# A nanobody against a PaaI family thioesterase

The target, a PaaI family thioesterase from Roseobacteraceae: MVGYRTEIDTQTGACLVMLELAPQHLNRNGLLHGGIVATLMDVVCGNTASQHFDAALHPPVVTVSLTLSYIAAARSGQVVASATATGGGASLAYVAGELVDGRGQILATATGVFKRIRG

The starting nanobody (VHH), 115 residues long: QVQLQESGGGLVQPGGSLRLSCAASGSLASIYLVGWYRQPPGKQREWVATINSQGSTDYADSVKGRFAISRDNAKNTVYLQMNDLKPEDTAVYYCNAIMPMKRSWGQGTQVTVSS

Here is the predicted structure of the unmutated complex.
């Protein structure tokens, strides 16, 4: 539906979410829609939280909160989201994320809290 | 941590060519985007070219058709082949590597195009 790809770096375990921008991702002014940004950031932060809890089992998580700052516009090309765990314990994880364009410009940042749930 | 070292800058006449190298001292495999930027005298740093981990490239309009970016993962090195150089290409050229939540910059290499 959105058309993003998720990749896991086999050496570091880092999750990347990549999307090639197409017209369905853009608002009527030709700019990357804020809802698409939120989707990419929720996915990358959630996957990062899941890995933080257990990289082998990759347990299911739910979003408790996700706060976004929209910094720059994008019109075309690839965008890449990445994230890192910043804290947490057995049941909650705190995650920071960013979205960049094909030039490496920061388009958005996120902070999130995710809860581990039973599968 | 990835450290970057640029090389290959110098003085060249208009119409000449140079090849810049950006050697990475860490794992290039963790770098999903490498870019070349330049800072002309008295101006802000500007984007020149990027190459992603799949080999896809993009260029600023001012250099399209004259510059080519490439990467050699076996050597942990990214190249910028610069052809048909013009005086307005004079700048310090910087290599930039983007990893998940991390950035690295090199210290720069001077390119001077002057007759």
């Amino acid at each position: 539906m959105v058309g993003y790809r998720t990749e896991i770096d086999t050496q570091t375990g880092a999750c990347l979410v990549m999307l090639e921008l197409a017209p369905q991702h853009l608002n009527r002014n030709g700019l990357l829609h804020g809802g698409i940004v939120a989707t990419l950031m929720d996915v990358v932060c959630g996957n990062t939280a899941s890995q933080h809890f257990d990289a082998a089992l990759h347990p299911p998580v739910v979003t408790v909160s996700l706060t976004l700052s929209y910094i720059a516009a994008a019109r075309s090309g690839q965008v890449v989201a990445s994230a890192t765990a910043t804290g947490g314990g057995a049941s909650l994880a705190y995650v920071a994320g960013e979205l960049v364009d094909g030039r490496g410009q920061i388009l958005a940042t996120a902070t999130g809290v995710f809860k581990r749930i039973r599968g | 941590q990835v450290q970057l070292q640029e090389s290959g800058g110098g003085l060249v006449q208009p119409g000449g060519s140079l090849r810049l190298s950006c050697a990475a001292s860490g794992s290039l495999a963790s770098i999903y985007l490498v870019g070349w930027y330049r800072q002309p005298p008295g101006k802000q740093r500007e984007w020149v070219a990027t190459i992603n981990s799949q080999g896809s490239t993009d260029y600023a309009d001012s250099v399209k058709g004259r510059f080519a970016i490439s990467r050699d993962n076996a050597k942990n090195t990214v190249y910028l082949q610069m052809n048909d150089l013009k005086p307005e290409d004079t700048a310090v050229y910087y290599c930039n590597a983007i990893m998940p939540m991390k950035r690295s910059w090199g210290q720069g290499t001077q390119v001077t195009v002057s007759s």

The site spans the target's strand residues R5, D9, A14, L16, M18, Q78, V80, S82 to T84, A96 to E98 and V100, along with loop residues T12, D101 to G104 and I106. Numbering runs sequentially along each chain, with no antibody scheme, and both chains have an R103.

Every structure here, like every gain, loss or tie, is computed rather than measured. Each variant is built on the baseline, the best design up to that point, and compared with it.

## The sheet and the neighboring loop

How does predicted affinity change with Y32D? It falls sharply. The binder's Y32, in CDR1, lies against the target's L16, V80 and V100, and with aspartate the complex can no longer be modelled reliably. A short, charged side chain is probably a poor cover for this hydrophobic patch.

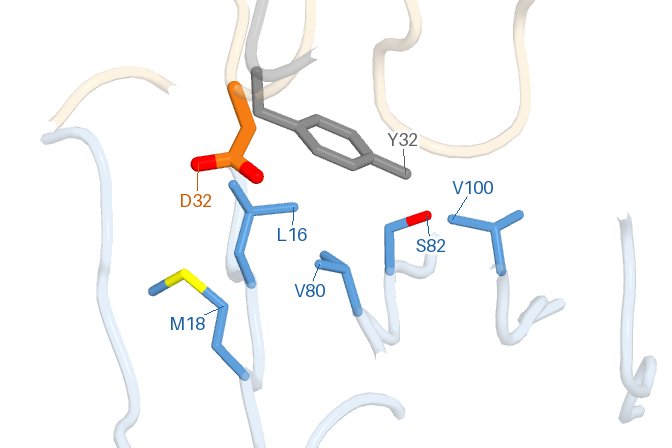
Y32D near the target's L16, V80 and V100, with the old side chain in gray, the new one in orange and target residues in blue. Here and below, any dashes link polar atoms that lie close in one sampled model; some don't hold up in repeat predictions, and the text doesn't count them.

Is I98L likely to make the binder stickier toward the target? Yes, likely stickier. This CDR3 position rests on the target's G104 with either side chain, but the binder's R103 now also reaches the target's I106. Moving the branch point may let nearby residues settle more closely. I98L joins the baseline.

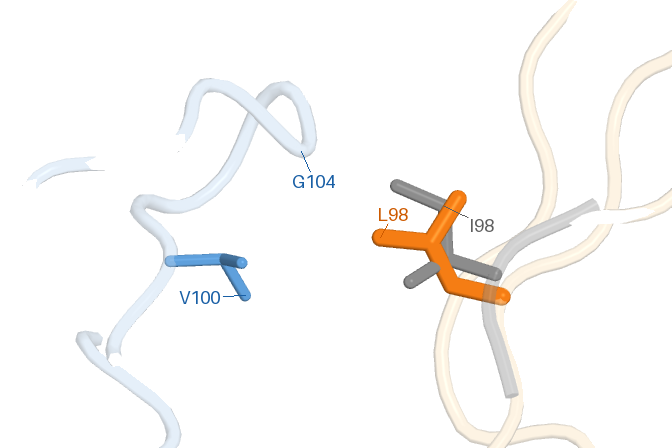
I98L beside the target's V100 and G104.

## CDR2 and CDR1

Does S56T+D58N give better affinity than the baseline has? Yes, predicted affinity is better. In CDR2, position 56 has no lasting target contact before or after, while N58 grazes the target's G102, which D58 does not steadily reach. The binder's R103 loses its contact with the target's I106 and a hydrogen bond to the G104 backbone, so the contacts do not explain the gain. Both substitutions are kept, though neither can be credited alone.

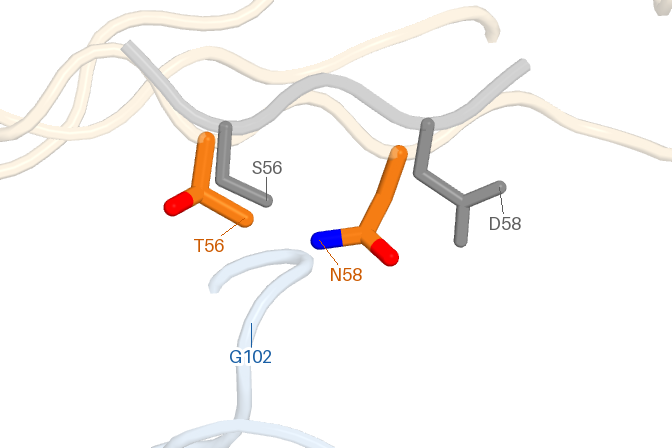
S56T+D58N, with the target's G102.

What does Y32G+T50N do to predicted affinity? It drops steeply, and no dependable binding arrangement emerges. Glycine removes the ring that covers the target's L16, V80 and V100. Asparagine replaces a CDR2 threonine that hydrogen-bonds to the target's G102 backbone and leans on its R103. Either change, or both, could be responsible.

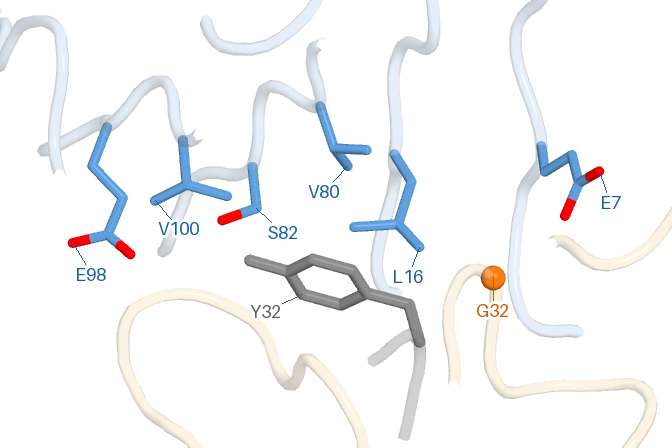
The Y32G substitution near the target's L16, V80 and V100.

Is N58Q likely to make the binder stickier? No, binding is likely about unchanged. The longer amide makes fuller contact with the target's G102, but extra reach alone seems to bring little. The baseline keeps N58.

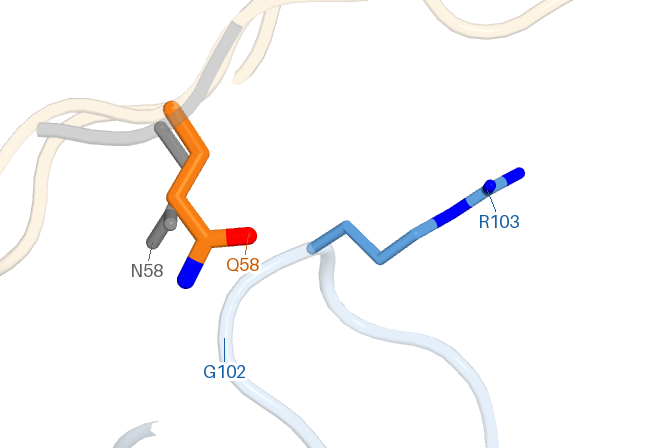
N58Q beside the target's G102 and R103.

Does Y32I+L33V improve on the baseline's affinity? No, predicted affinity is far poorer. In CDR1, I32 still meets the target's L16 and V80 but misses V100. V33 only brushes the target's G102 to G104, whereas L33 sits against the target's R103. The binder's L98 gains the target's V100, and its R103 regains the G104 backbone bond and I106, without making up the difference. The two smaller side chains may leave the surface underfilled, though their effects cannot be separated.

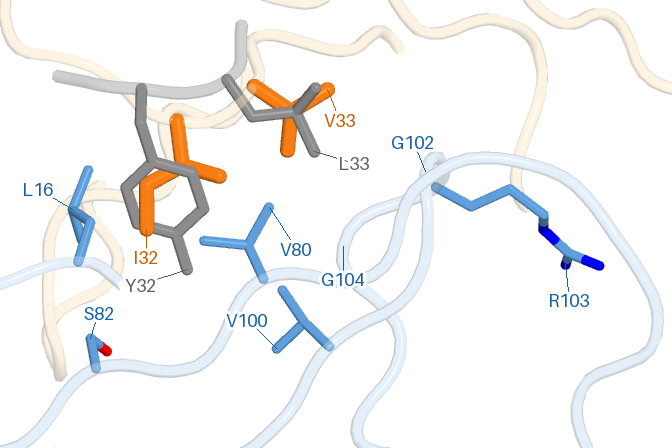
Y32I+L33V with the target's L16, V80, V100 and G102 to G104.

How does predicted affinity respond to Y32R? It falls a long way. Arginine reaches the target's L16 and V80 but not V100, and the binder's N52 loses its hydrogen bond to the target's Q78. Length seems no replacement for a broad ring, and a charge is probably costly on this nonpolar patch.

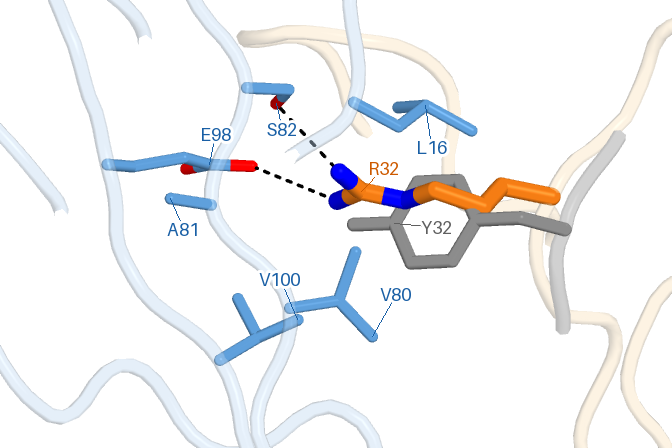
Y32R against the target's L16, V80 and V100.

Should N58L make the binder stickier? Yes, tighter binding is expected. Leucine settles against the target's G102, which asparagine only skims, and the binder's R103 recovers its contact with the target's I106. Glutamine also reaches G102 without a gain, so leucine's nonpolar character may be what counts. L58 goes into the baseline.

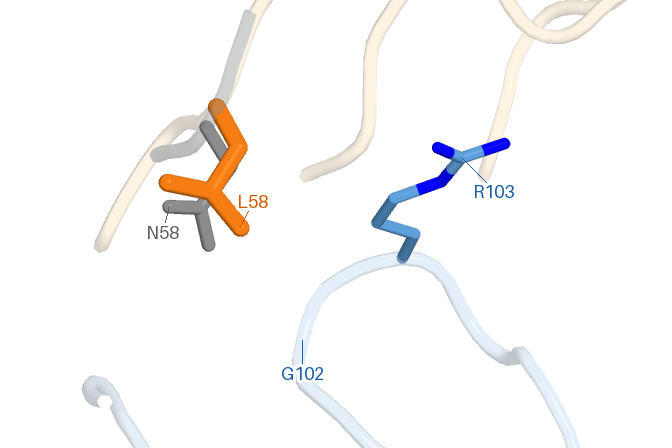
N58L beside the target's G102 and R103.

## Across the three CDR loops

Does P100Y give better affinity than the baseline has? No, computed affinity is much poorer. The CDR3 proline sits on the target's A14 and S82. Tyrosine keeps A14, reaches L16 and hydrogen-bonds to D9, while the binder's Q54 gains a bond to the target's R5. However, the binder's M101 loses its backbone hydrogen bond to the target's S82, and L98 shifts from the target's G104 to V100. Proline may hold CDR3 in a shape that is worth more than the new contacts.

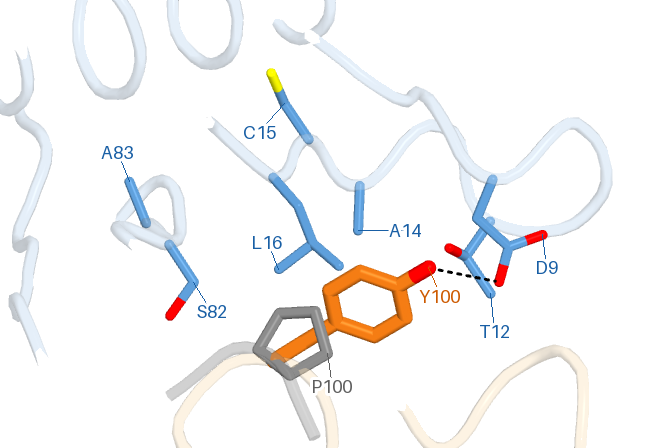
P100Y among the target's D9, A14, L16 and S82.

What happens to predicted affinity with Y32L+L58E? It declines steeply. L32 retains only L16 of the target's hydrophobic patch, while E58 still lies against the target's G102. Hydrogen bonds disappear from the binder's T50 to the G102 backbone, and from its N52 and Q54 to the target's Q78. Thinner coverage of the patch, the new charge or both may unseat CDR2.

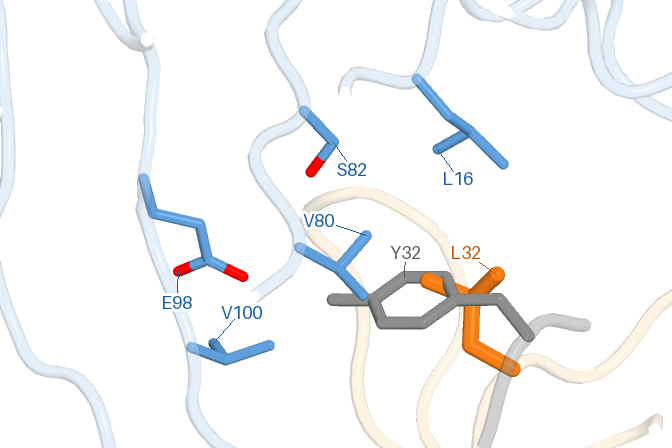
The Y32L substitution with the target's L16, V80 and V100.

Is T50I likely to make the binder stickier? No, likely far less sticky, and the model finds no trustworthy placement. Isoleucine is branched like threonine, but it is larger and lacks the hydroxyl that can bond to the target's G102 backbone. Losing that bond, or crowding the loop near the target's R103, could explain the result.

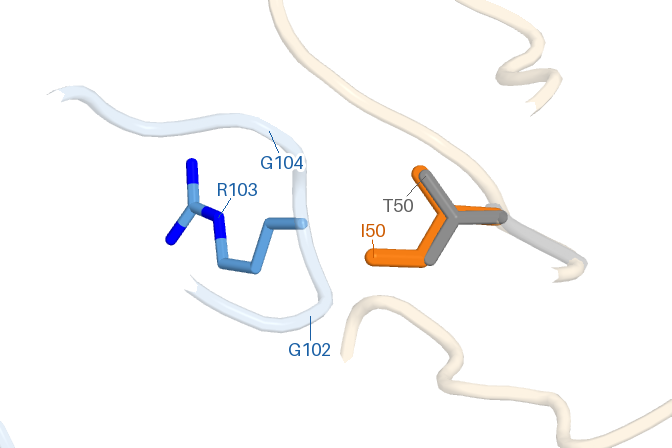
T50I laid onto the earlier design's pose, beside the target's G102, R103 and G104.

## The edges of the site and the target's E98

Does S30N give better affinity than the baseline has? No, predicted affinity is about equal. The CDR1 serine makes glancing contact with the target's D9 and T12, whereas asparagine hydrogen-bonds to both and also meets A14. Bonds at the rim may do little more than replace bonds to water. S30 stays.

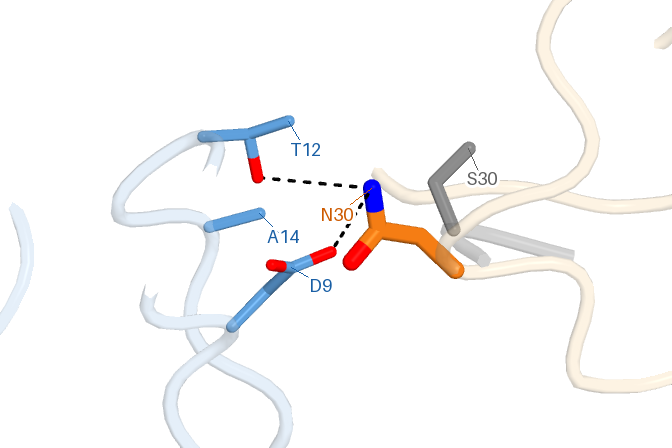
S30N near the target's D9, T12 and A14.

How does predicted affinity change with the binder substitution R103K? It falls heavily. The CDR3 arginine forms a salt bridge with the target's E98 and rests on I106. Lysine loses both and just grazes the target's G104, and a new contact between the binder's S30 and the target's Q11 does not compensate. The charge is the same, so arginine's reach and flat guanidinium group probably matter.

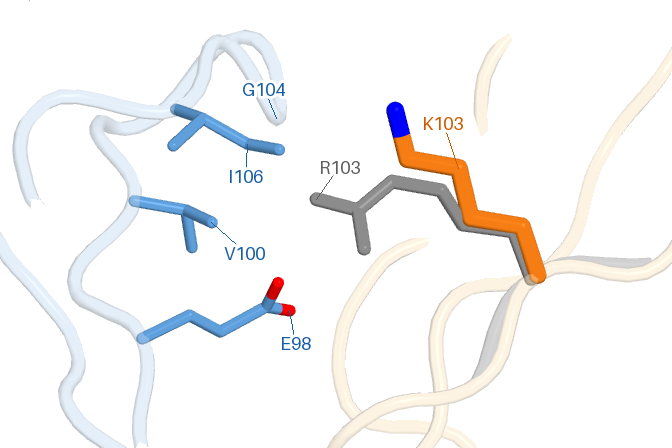
The binder's R103K with the target's E98, G104 and I106.

Is A29T likely to make the binder stickier? No, binding is expected to stay much the same. This CDR1 position trades a faint contact with the target's D9 for a firmer one with Q11, apparently too peripheral to matter. The baseline keeps alanine.

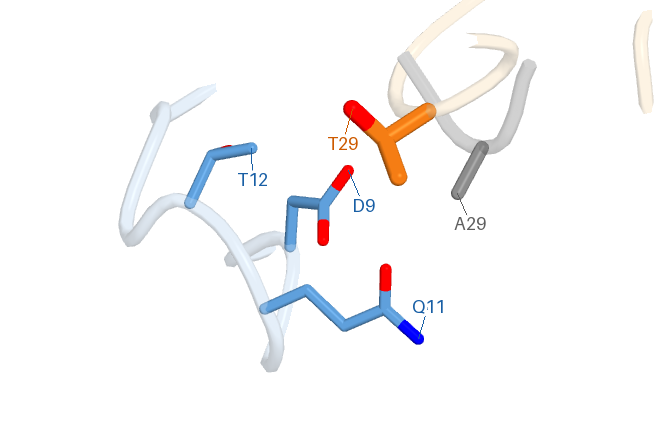
A29T near the target's D9, Q11 and T12.

Does S30G improve on the baseline's affinity? No, the two are predicted to be about level. Glycine gives up serine's light contacts and hydrogen-bonds to the target's D9 through its backbone. Serine, asparagine and glycine all fare alike, suggesting that this side chain contributes little. It remains serine.

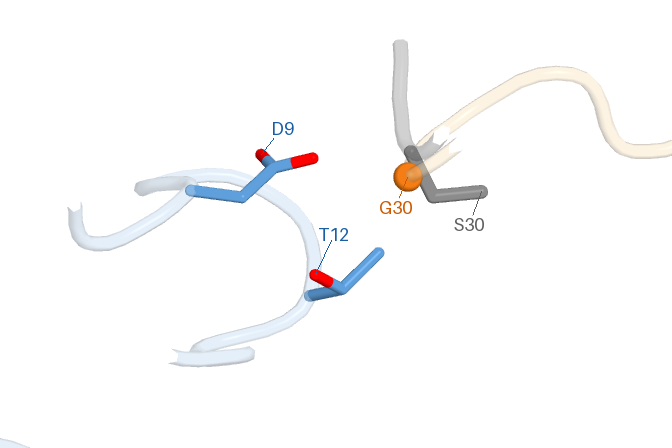
S30G beside the target's D9 and T12.

What does L58M do to predicted affinity? It holds steady. Methionine lies against the target's G102 as leucine does, consistent with a spot that accepts either nonpolar shape. L58 is retained.

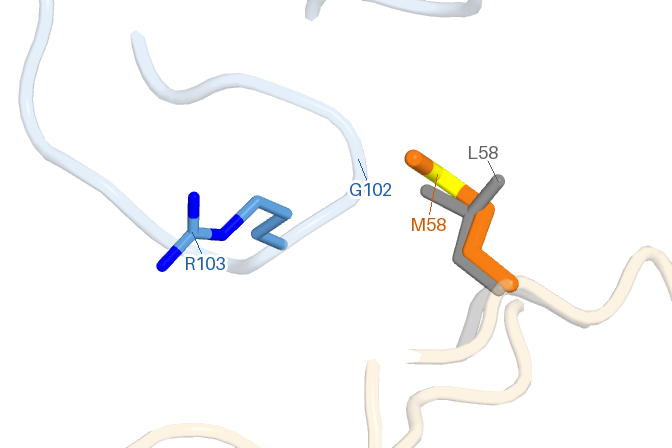
L58M beside the target's G102 and R103.

## The face of the sheet

Is M101G likely to make the binder stickier? No, likely much less sticky. The CDR3 methionine stretches across the target's S82 to T84 and A96 to E98, and its backbone hydrogen-bonds to S82. Glycine leaves only a slight touch on T84, and the binder's Q54 loses its bond to the target's Q78. The binder's Y32 gains hydrogen bonds to the target's S82 and E98, but these apparently cannot replace methionine's broad coverage.

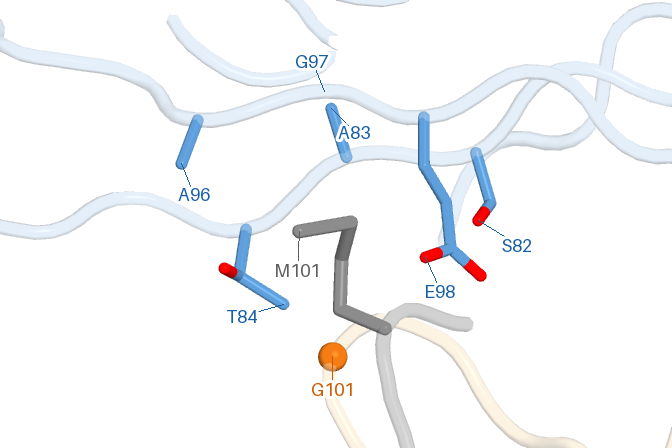
M101G over the target's S82 to T84 and A96 to E98.

Does Y32R give better affinity now that the baseline carries L58? No, predicted affinity is again far poorer. The tyrosine's contacts with the target's L16, V80 and V100 give way this time to a complex that cannot be placed with confidence. The gain in CDR2 does not seem to make a charge on this patch any more tolerable.

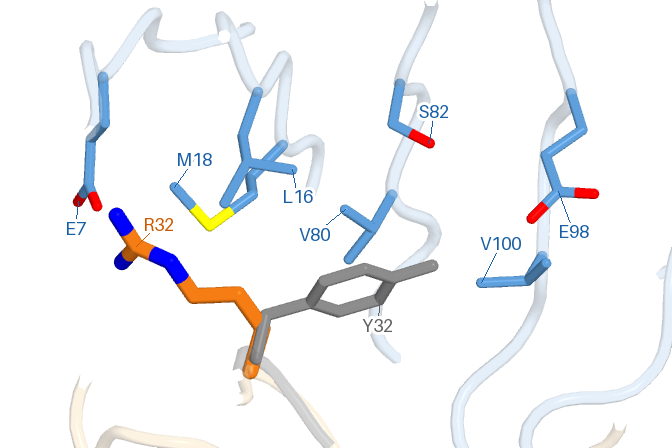
Y32R laid onto the earlier design's pose, near the target's L16, V80 and V100.

## The whole interface

Which design comes out best? It is the one carrying S56T+D58L+I98L relative to the start. Its predicted affinity is far better than the starting nanobody's, and its interface is modelled with confidence.

Its sequence: QVQLQESGGGLVQPGGSLRLSCAASGSLASIYLVGWYRQPPGKQREWVATINSQGTTLYADSVKGRFAISRDNAKNTVYLQMNDLKPEDTAVYYCNALMPMKRSWGQGTQVTVSS

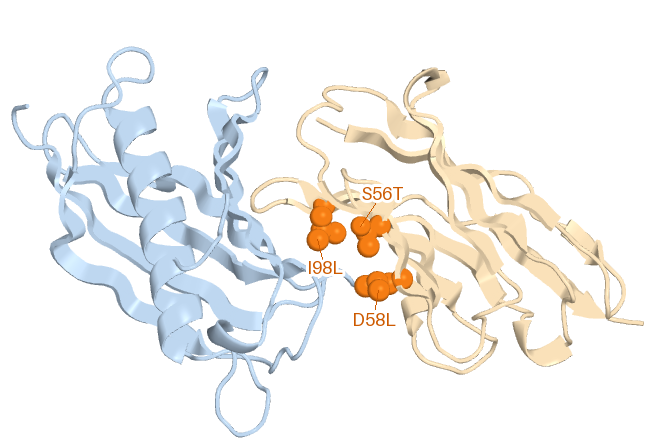
The final complex, with the target in pale blue, the binder in pale orange and the side chains that differ from the start as orange spheres.

What does this target want from a binder? On the sheet, the predictions favor tyrosine at binder position 32 to cover the target's L16, V80 and V100, and methionine at 101 to span the strands around S82 and A96. They favor proline at 100 beside that methionine, and arginine at 103 to pair with the target's E98.

Along the target's G102 to G104 loop, they favor threonine at binder position 50 for its backbone hydrogen bond, leucine or methionine at 58, and leucine over isoleucine at 98. The best model also has the binder's framework Y37 and W47 holding the target's R103, and its N52 and Q54 bonding to the target's Q78, though no variant changes these residues.

The predictions argue against a charge at binder position 32, and smaller residues there fare badly too, although the uncharged ones appear only alongside a second substitution. They also disfavor isoleucine at 50, tyrosine at 100, glycine at 101 and lysine at 103. Positions 29 and 30 tolerate the changes tried, but extra contacts at that rim bring no predicted gain.